A surface that mixes positive charges, negative charges and nonpolar side chains poses an awkward chemical problem: a binder has to cover the greasy parts without stranding a charge away from water. The site here, spread over the strands, loops and a short helix of a DUF1830 domain-containing protein from Acaryochloris, is such a surface.

The target sequence: MIKTLESQPTQLTFCSYCNPSPRVQVVRITNIKNWYFERVVFPQQTLVFDAPRTAHLEIHSSEIATAIQVDCIPCRRLAVKTV

The starting binder, an antibody Fv: VH: EVQLVESGGGLVQPGGSLRLSCAASGFTFSDYEMNWVRQAPGKGLEWVGEILIKDKSYTTHYAESVKGRFTISRDDSKNSLYLQMNSLKTEDTAVYYCARGPAAYTYGSPYKYLFDPWGQGTTVTVSS VL: DIVMTQTPLSLSVTPGQPASISCKSSQSLWTSKGKIFLNWVLQKPGQSPQRLIYEGSNRSSGVPDRFSGSGSGTDFTLKISRVEAEDVGVYYCMQSYDLYTFGQGTKLEIK

Predicted structure:
């Protein structure tokens, strides 16, 4: 079997994340090679997305002057069944 | 007092089915993911599977050794966790424990109660 | 799948002496925030398992301070500064990075 960098069979998980804080967040996935993901999530906004089960979602929250990473959530804990 | 109590274990023939229950008390059951873990006689601990909360559609994940044969469910109104075991094999013989998973929504400390507590276990014997 | 390897698999300790248990993972168990997805569980003889340490180094309520967890990356250690008779049992490390996987266990006995 010939493998390519971008054609890996990835078991993707459909995920849902809700920003429960009163602050704007930036969320990122950085622990998966060749996987770029970054989104702004407003207070009480729900973000839906696909990610590898092994991915971790970093939660960065705006404080005073800069965003500070406040959490890191395994995406499998954000998994939902598709409607 | 936080407590988990398993029941439903017994003797079953290969190819048979059995349903285990876990009754929870002393905490808000619906806020926590839940797990099943088993221990074969004289062996170590093996994670069986998890079930997430209602907001995550009760999504389940399983160890490969049981996938397709075991089904985890929960009834939040009864504070109960279930394990339906089908197509049982002799290697499924074990003590089965339920254990609390991480809290669904706590900033900074969702893992504070991961696998805390465990139930007392219920014994499943798969033998002809 | 993340493989967890414990060493030693068995150890015998004179009461009052220290003990150290190593756990190695097949991949890193921490993230950029420094959160550690490594836990320790004790099963005393005839009892259900009980969690000792979560997130690498945090003791569960009621766990004596003679127990400490440390490590980073793929190498983790549980230390008991002075072993007592009540510490006998089997110790498991467990990763929580991707699903859950236990090490093989380390049986602690009193000499």
């Amino acid at each position: 079997m010939i493998k390519t960098l971008e054609s890996q069979p990835t078991q993707l998980t459909f995920c849902s994340y809700c920003n429960p804080s009163p602050r704007v967040q930036v969320v990122r996935i950085t622990n998966i090679k060749n996987w770029y993901f970054e989104r702004v999530v407003f207070p009480q906004q729900t973000l839906v997305f696909d990610a590898p089960r092994t991915a971790h979602l970093e939660i960065h929250s705006s404080e005073i002057a800069t965003a500070i990473q406040v959490d890191c959530i395994p995406c499998r804990r954000l998994a939902v069944k598709t409607v | 007092e936080v407590q988990l109590v398993e029941s439903g274990g017994g003797l079953v023939q290969p190819g048979g089915s059995l349903r285990l229950s876990c009754a929870a008390s002393g905490f808000t059951f619906s806020d926590y993911e839940m797990n099943w873990v088993r221990q074969a006689p004289g062996k170590g601990l093996e994670w069986v599977g998890e079930i997430l909360i209602k907001d995550k559609s009760y999504t389940t994940h399983y160890a490969e050794s049981v996938k397709g044969r075991f089904t985890i469910s929960r009834d939040d109104s009864k504070n109960s966790l279930y394990l339906q075991m089908n197509s049982l094999k002799t290697e499924d013989t074990a003590v089965y424990y339920c254990a609390r998973g991480p809290a669904a929504y706590t900033y900074g400390s969702p893992y504070k109660y991961l696998f805390d507590p465990w139930g007392q276990g219920t014994t499943v014997t798969v033998s002809s | 799948d993340i493989v967890m390897t414990q060493t030693p698999l068995s150890l015998s300790v004179t009461p009052g002496q220290p003990a150290s248990i190593s756990c190695k993972s097949s991949q890193s168990l921490w993230t950029s925030k420094g959160k550690i997805f490594l836990n320790w569980v004790l099963q005393k003889p005839g009892q259900s398992p009980q969690r000792l340490i979560y997130e690498g180094s945090n003791r569960s309520s009621g766990v004596p301070d003679r127990f400490s967890g440390s490590g980073s990356g793929t190498d983790f250690t549980l230390k008991i500064s002075r072993v007592e008779a009540e510490d006998v049992g089997v110790y498991y490390c467990m990763q929580s990075y991707d699903l859950y996987t236990f090490g093989q266990g380390t049986k602690l006995e009193i000499k």

Every structure is modelled, and every verdict on binding is computed rather than measured. Binder residues are marked HC (heavy chain) or LC (light chain), and unmarked residues are the target's. Numbering is sequential along each chain.

## Trial 1: LC F37L

LC F37, in CDR-L1, rests against target H56 and P74. With leucine there, the design is expected to bind about as well as the start, which remains the current lead. Leucine only grazes H56, and salt bridges to D71 and R76 disappear elsewhere. New contacts with E58 and R76 may compensate.

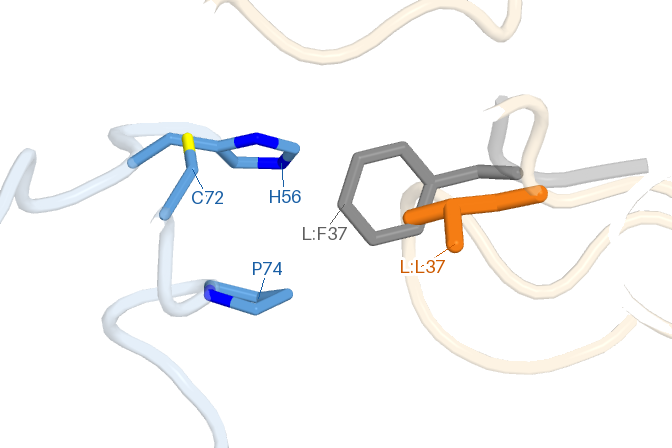
LC F37L near H56, C72 and P74, with the old side chain gray, the new one orange and target residues blue. Only one of the repeated predictions is pictured each time, with dashes for its possible hydrogen bonds; the description keeps to bonds found in a majority of the models.

## Trial 2: LC K35R

This CDR-L1 substitution replaces a lysine that forms a salt bridge with target D71. Expected binding is essentially unchanged, so the current lead stays. Arginine makes the same bridge, suggesting that either positive side chain serves.

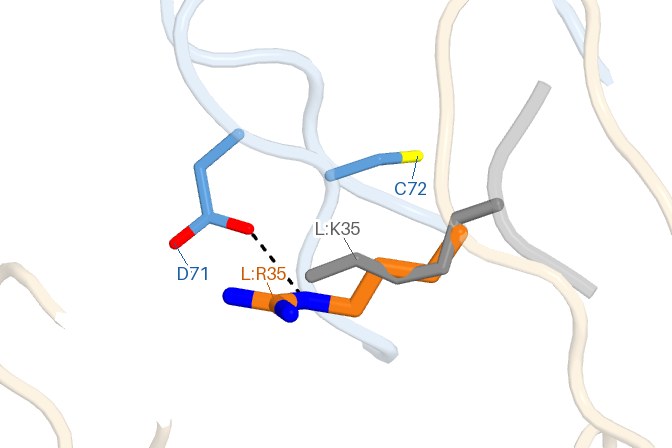
LC K35R beside target D71 and C72.

## Trial 3: HC E50T

HC E50, in CDR-H2, pairs its charge with target R76. The threonine variant is expected to be neither a stronger nor a weaker binder, and is not kept. Threonine makes no lasting contact, but LC D98 now forms a salt bridge with R76, plausibly covering the loss.

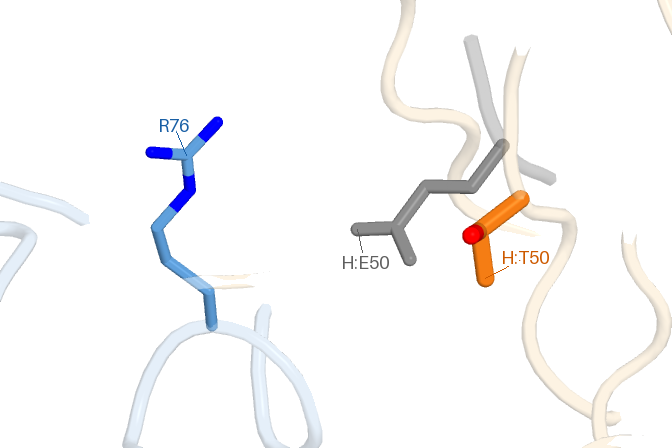
HC E50T beside target R76.

## Trial 4: HC Y105M

Methionine replaces a CDR-H3 tyrosine that has no stable contact with the target. Predicted binding holds level, and the tyrosine stays. Methionine finds no steady partner either, which may be why little changes.

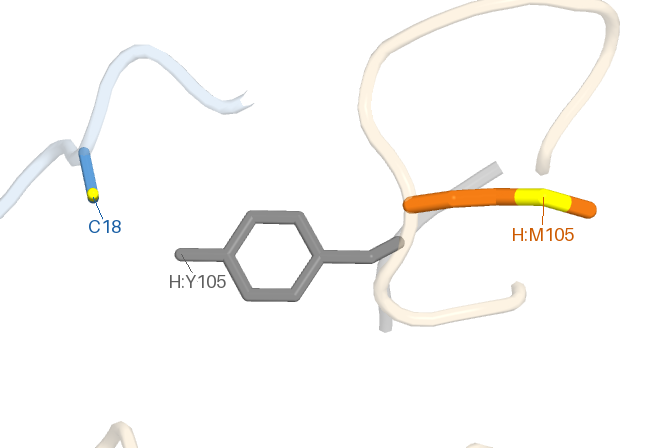
HC Y105M near target C18.

## Trial 5: LC T31R

LC T31, in CDR-L1, lies against target C72. Arginine here is expected to make a stronger binder, and this design becomes the current lead.

The new side chain still touches C72, and also packs against N31, hydrogen-bonds to T30 and forms a salt bridge with E58. Next door, the LC S32 backbone gains a hydrogen bond to Q69. Arginine probably suits this spot because its long stem can lie along the surface while its charged tip reaches partners that threonine cannot.

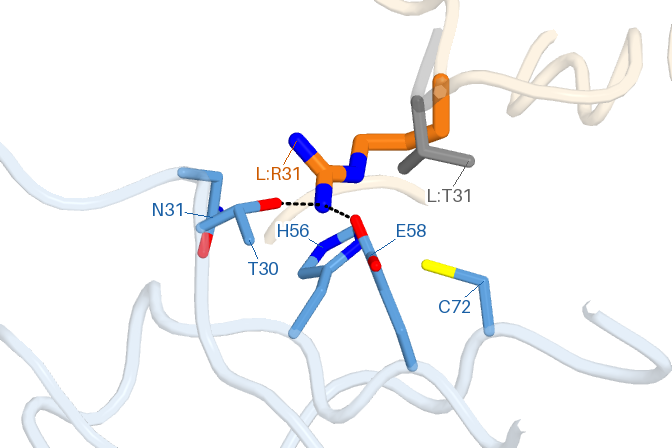
LC T31R among target T30, N31, H56, E58 and C72.

## Trial 6: HC L52K

HC L52, in CDR-H2, packs against target R77. With lysine in its place, the design is expected to be a much weaker binder and is dropped. No reliable bound structure emerges, so there are no contacts to interpret. One possibility is that a positive charge is poorly tolerated so near R76 and R77.

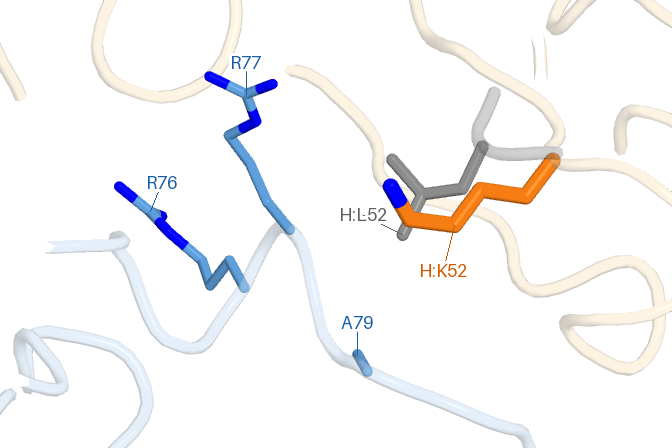
HC L52K with target R76, R77 and A79.

## Trial 7: HC A103P

HC A103, in CDR-H3, hydrogen-bonds to target R77 through its backbone. Proline leaves expected binding where it was, and the current lead stands. The bond survives, consistent with a contact that depends little on the side chain.

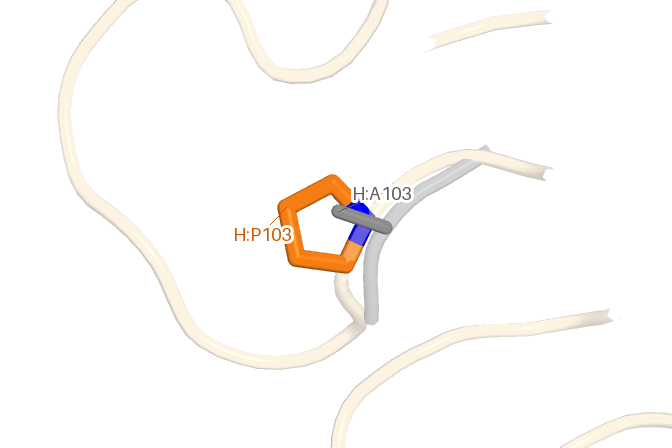
HC A103P, with no target residue near enough to be drawn.

## Trial 8: HC K56R and HC A103P

The same proline now comes with a CDR-H2 substitution. HC K56 hydrogen-bonds to the backbone of target S16 and lies along L78, A79 and V80. The pair is expected to bind much like the current lead and is not adopted.

Arginine bonds to the backbones of S16, R77 and L78, and proline keeps its bond to R77, but HC T59 loses its bond to A79. New hydrogen bonds need not bring a net gain, since they replace bonds to water.

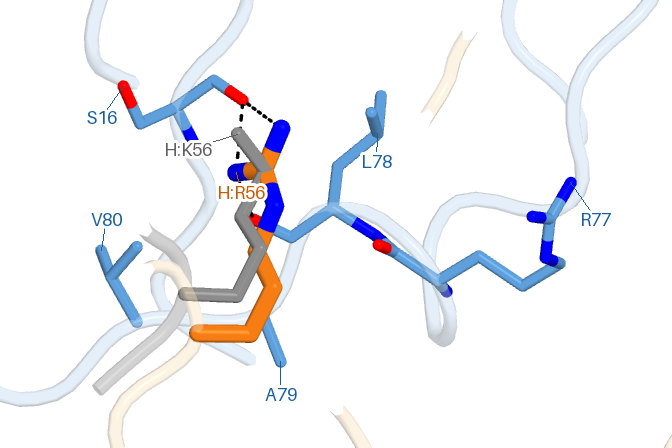
HC K56R with target S16, R77, L78, A79 and V80.

## Trial 9: HC I53L and HC K56R

Arginine again replaces the lysine beside target S16 and L78 to V80, while leucine replaces HC I53, a CDR-H2 residue with no steady target contact. The result is expected to be a stronger binder, and both substitutions join the current lead.

HC R56 bonds to the S16 and L78 backbones and packs along L78 to V80, while HC L53 stays out of contact. In CDR-H3, HC Y105 gains packing against L78 and a bond to the C18 backbone, and HC T106 meets P20, though some contacts elsewhere fade. The pair may help neighboring loops settle differently, but neither substitution is tested alone.

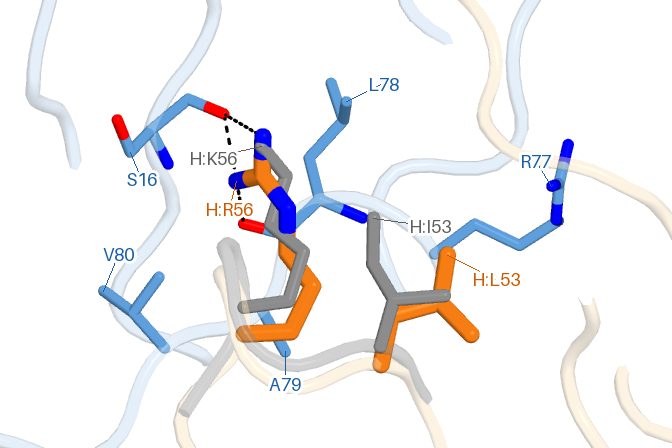
HC K56R and HC I53L with target S16, R77, L78, A79 and V80.

## Trial 10: HC S57L and LC R31F

HC S57, in CDR-H2, touches target K81, while LC R31 holds T30 and E58 through polar bonds. Making both nonpolar is expected to give a weaker binder, so neither change is kept.

Leucine packs against V80 and K81, and phenylalanine against E58 and C72, without arginine's hydrogen bond or salt bridge. Covering E58 with an uncharged ring is a plausible cost, although the leucine could also contribute.

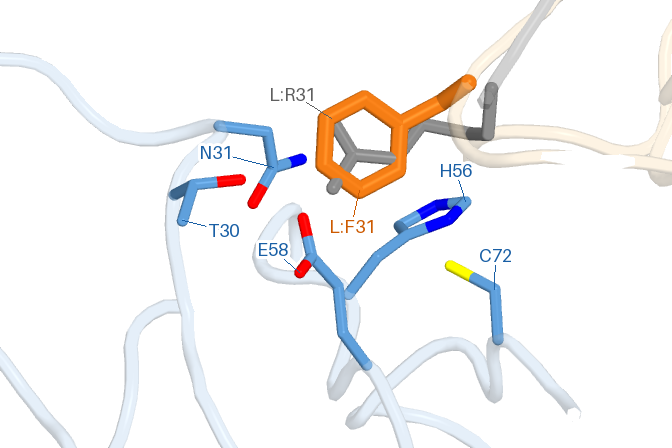
LC R31F among target T30, N31, H56, E58 and C72.

## Trial 11: LC L99I

LC L99, in CDR-L3, sits against target R53 and R76. Its isomer isoleucine makes no clear difference to predicted binding and is set aside. It only brushes R76, suggesting that close packing here is dispensable.

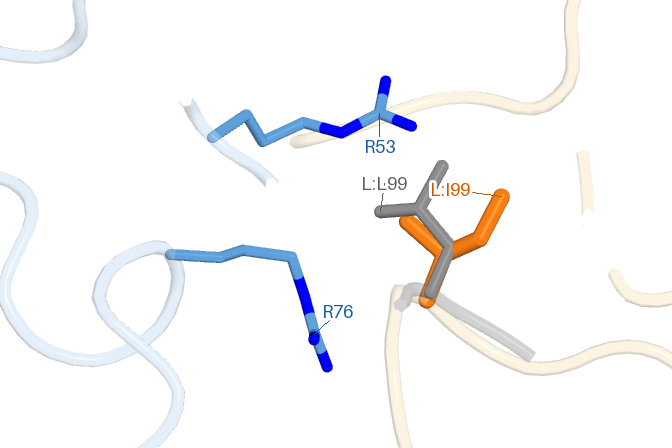
LC L99I beside target R53 and R76.

## Trial 12: HC R56A and LC R31H

Both acquired arginines are replaced: HC R56, bonded to the target backbone at S16 and L78, and LC R31, bonded to T30 and E58. A much weaker binder is expected, and the current lead keeps its arginines.

Alanine scarcely reaches the target. Histidine packs against H56, E58 and C72 but, shorter and usually neutral, forms no salt bridge. The CDR-H3 contacts with C18 and P20 also vanish. Lost polar bonds on both chains probably matter, though each substitution's share is unknown.

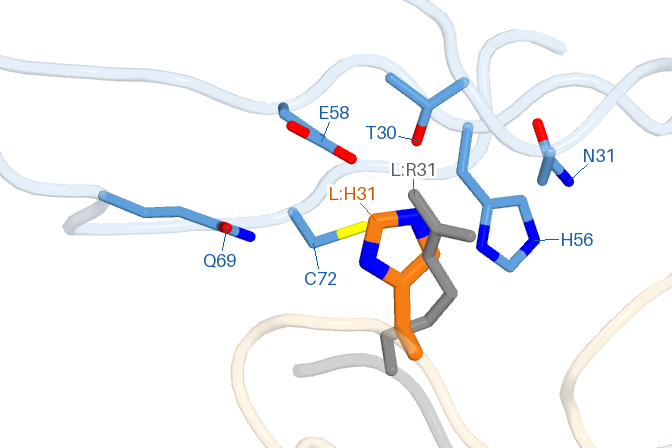
LC R31H among target T30, N31, H56, E58, Q69 and C72.

## Trial 13: LC L99Y

Tyrosine now replaces the leucine that rests on target R53 and R76. This variant is expected to be a weaker binder and is discarded.

The ring touches both arginines, but R76 trades its contacts with HC E50, HC H61 and LC Y100 for bonds to the CDR-L3 backbone. Since isoleucine is tolerated, bulk may be the trouble. The contacts do not settle this, because R76 also changes partners in trials 1 and 3 at no predicted cost.

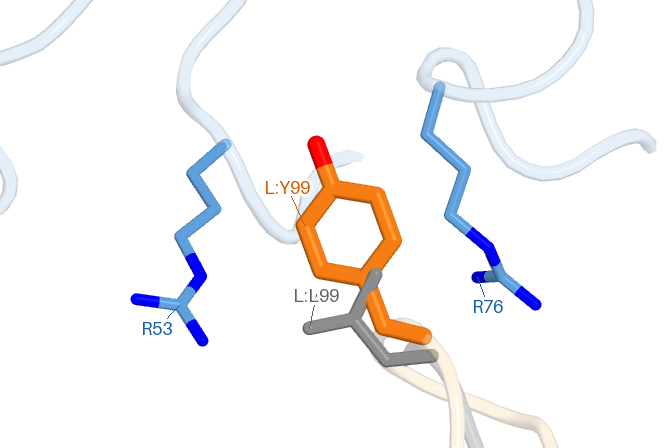
LC L99Y beside target R53 and R76.

## Trial 14: HC T59I and HC Y105F

HC T59, in CDR-H2, only skims target A79 to K81. HC Y105 by now packs against Y17, I73 and L78 and bonds to the C18 backbone. With both substituted, expected binding is about the same, and the current lead is retained.

Isoleucine packs more fully along A79 to K81, while phenylalanine keeps I73 and L78 but loses Y17 and the C18 bond. A gain may offset a loss, or both may be unimportant.

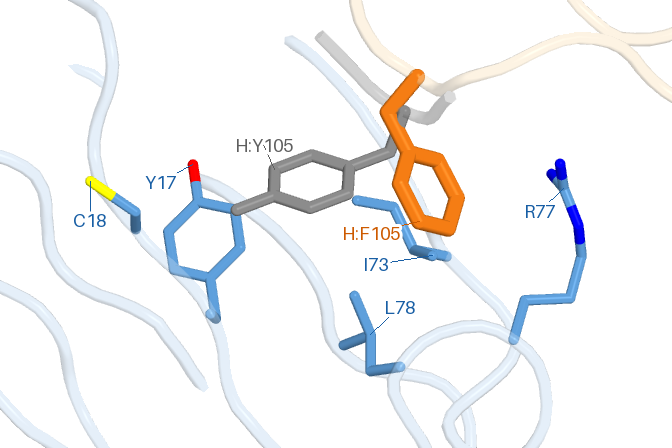
HC Y105F with target Y17, C18, I73, R77 and L78.

## Trial 15: LC S32I

LC S32, in CDR-L1, hydrogen-bonds to target Q69. The isoleucine variant is expected to be a stronger binder and becomes the current lead.

Isoleucine gives up that bond and packs against E58 and V70, while LC K33 shifts from Q69 to V70. Burying the nonpolar valine is probably worth more than a hydrogen bond that water can replace.

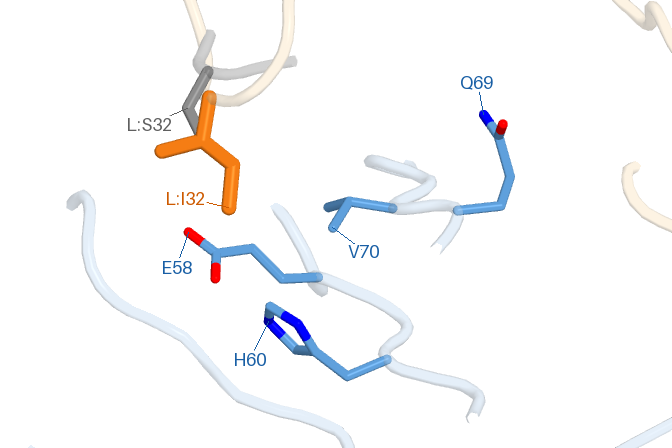
LC S32I among target E58, H60, Q69 and V70.

## What this target wants

The best design overall carries HC I53L, HC K56R, LC T31R and LC S32I, and is expected to be a much stronger binder than the start.

Its sequence: VH: EVQLVESGGGLVQPGGSLRLSCAASGFTFSDYEMNWVRQAPGKGLEWVGEILLKDRSYTTHYAESVKGRFTISRDDSKNSLYLQMNSLKTEDTAVYYCARGPAAYTYGSPYKYLFDPWGQGTTVTVSS VL: DIVMTQTPLSLSVTPGQPASISCKSSQSLWRIKGKIFLNWVLQKPGQSPQRLIYEGSNRSSGVPDRFSGSGSGTDFTLKISRVEAEDVGVYYCMQSYDLYTFGQGTKLEIK

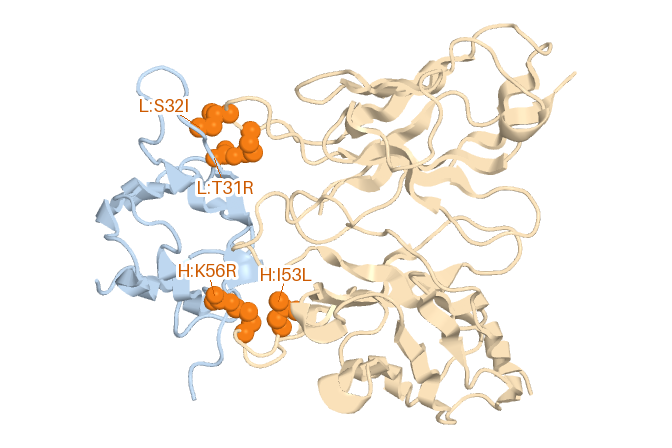
The final complex, with the target pale blue, the binder pale orange and the side chains that differ from the start as orange spheres.

On the light chain, the predictions favor a long, positive side chain at LC 31 to reach target E58 and T30, next to a branched nonpolar one at LC 32 to cover V70. Either lysine or arginine at LC 35 can pair with D71.

On the heavy chain, they favor arginine at HC 56, bonding to the target backbone, in combination with leucine at HC 53. Target R77 is held by leucine at HC 52, glutamate at HC 33 and the CDR-H3 backbone, while an aromatic ring at HC 105 covers I73 and L78.

The predictions argue against lysine at HC 52 and a bulky tyrosine at LC 99, both beside target arginines. They also discourage giving up the arginines at LC 31 and HC 56, although those losses are tested only in paired substitutions.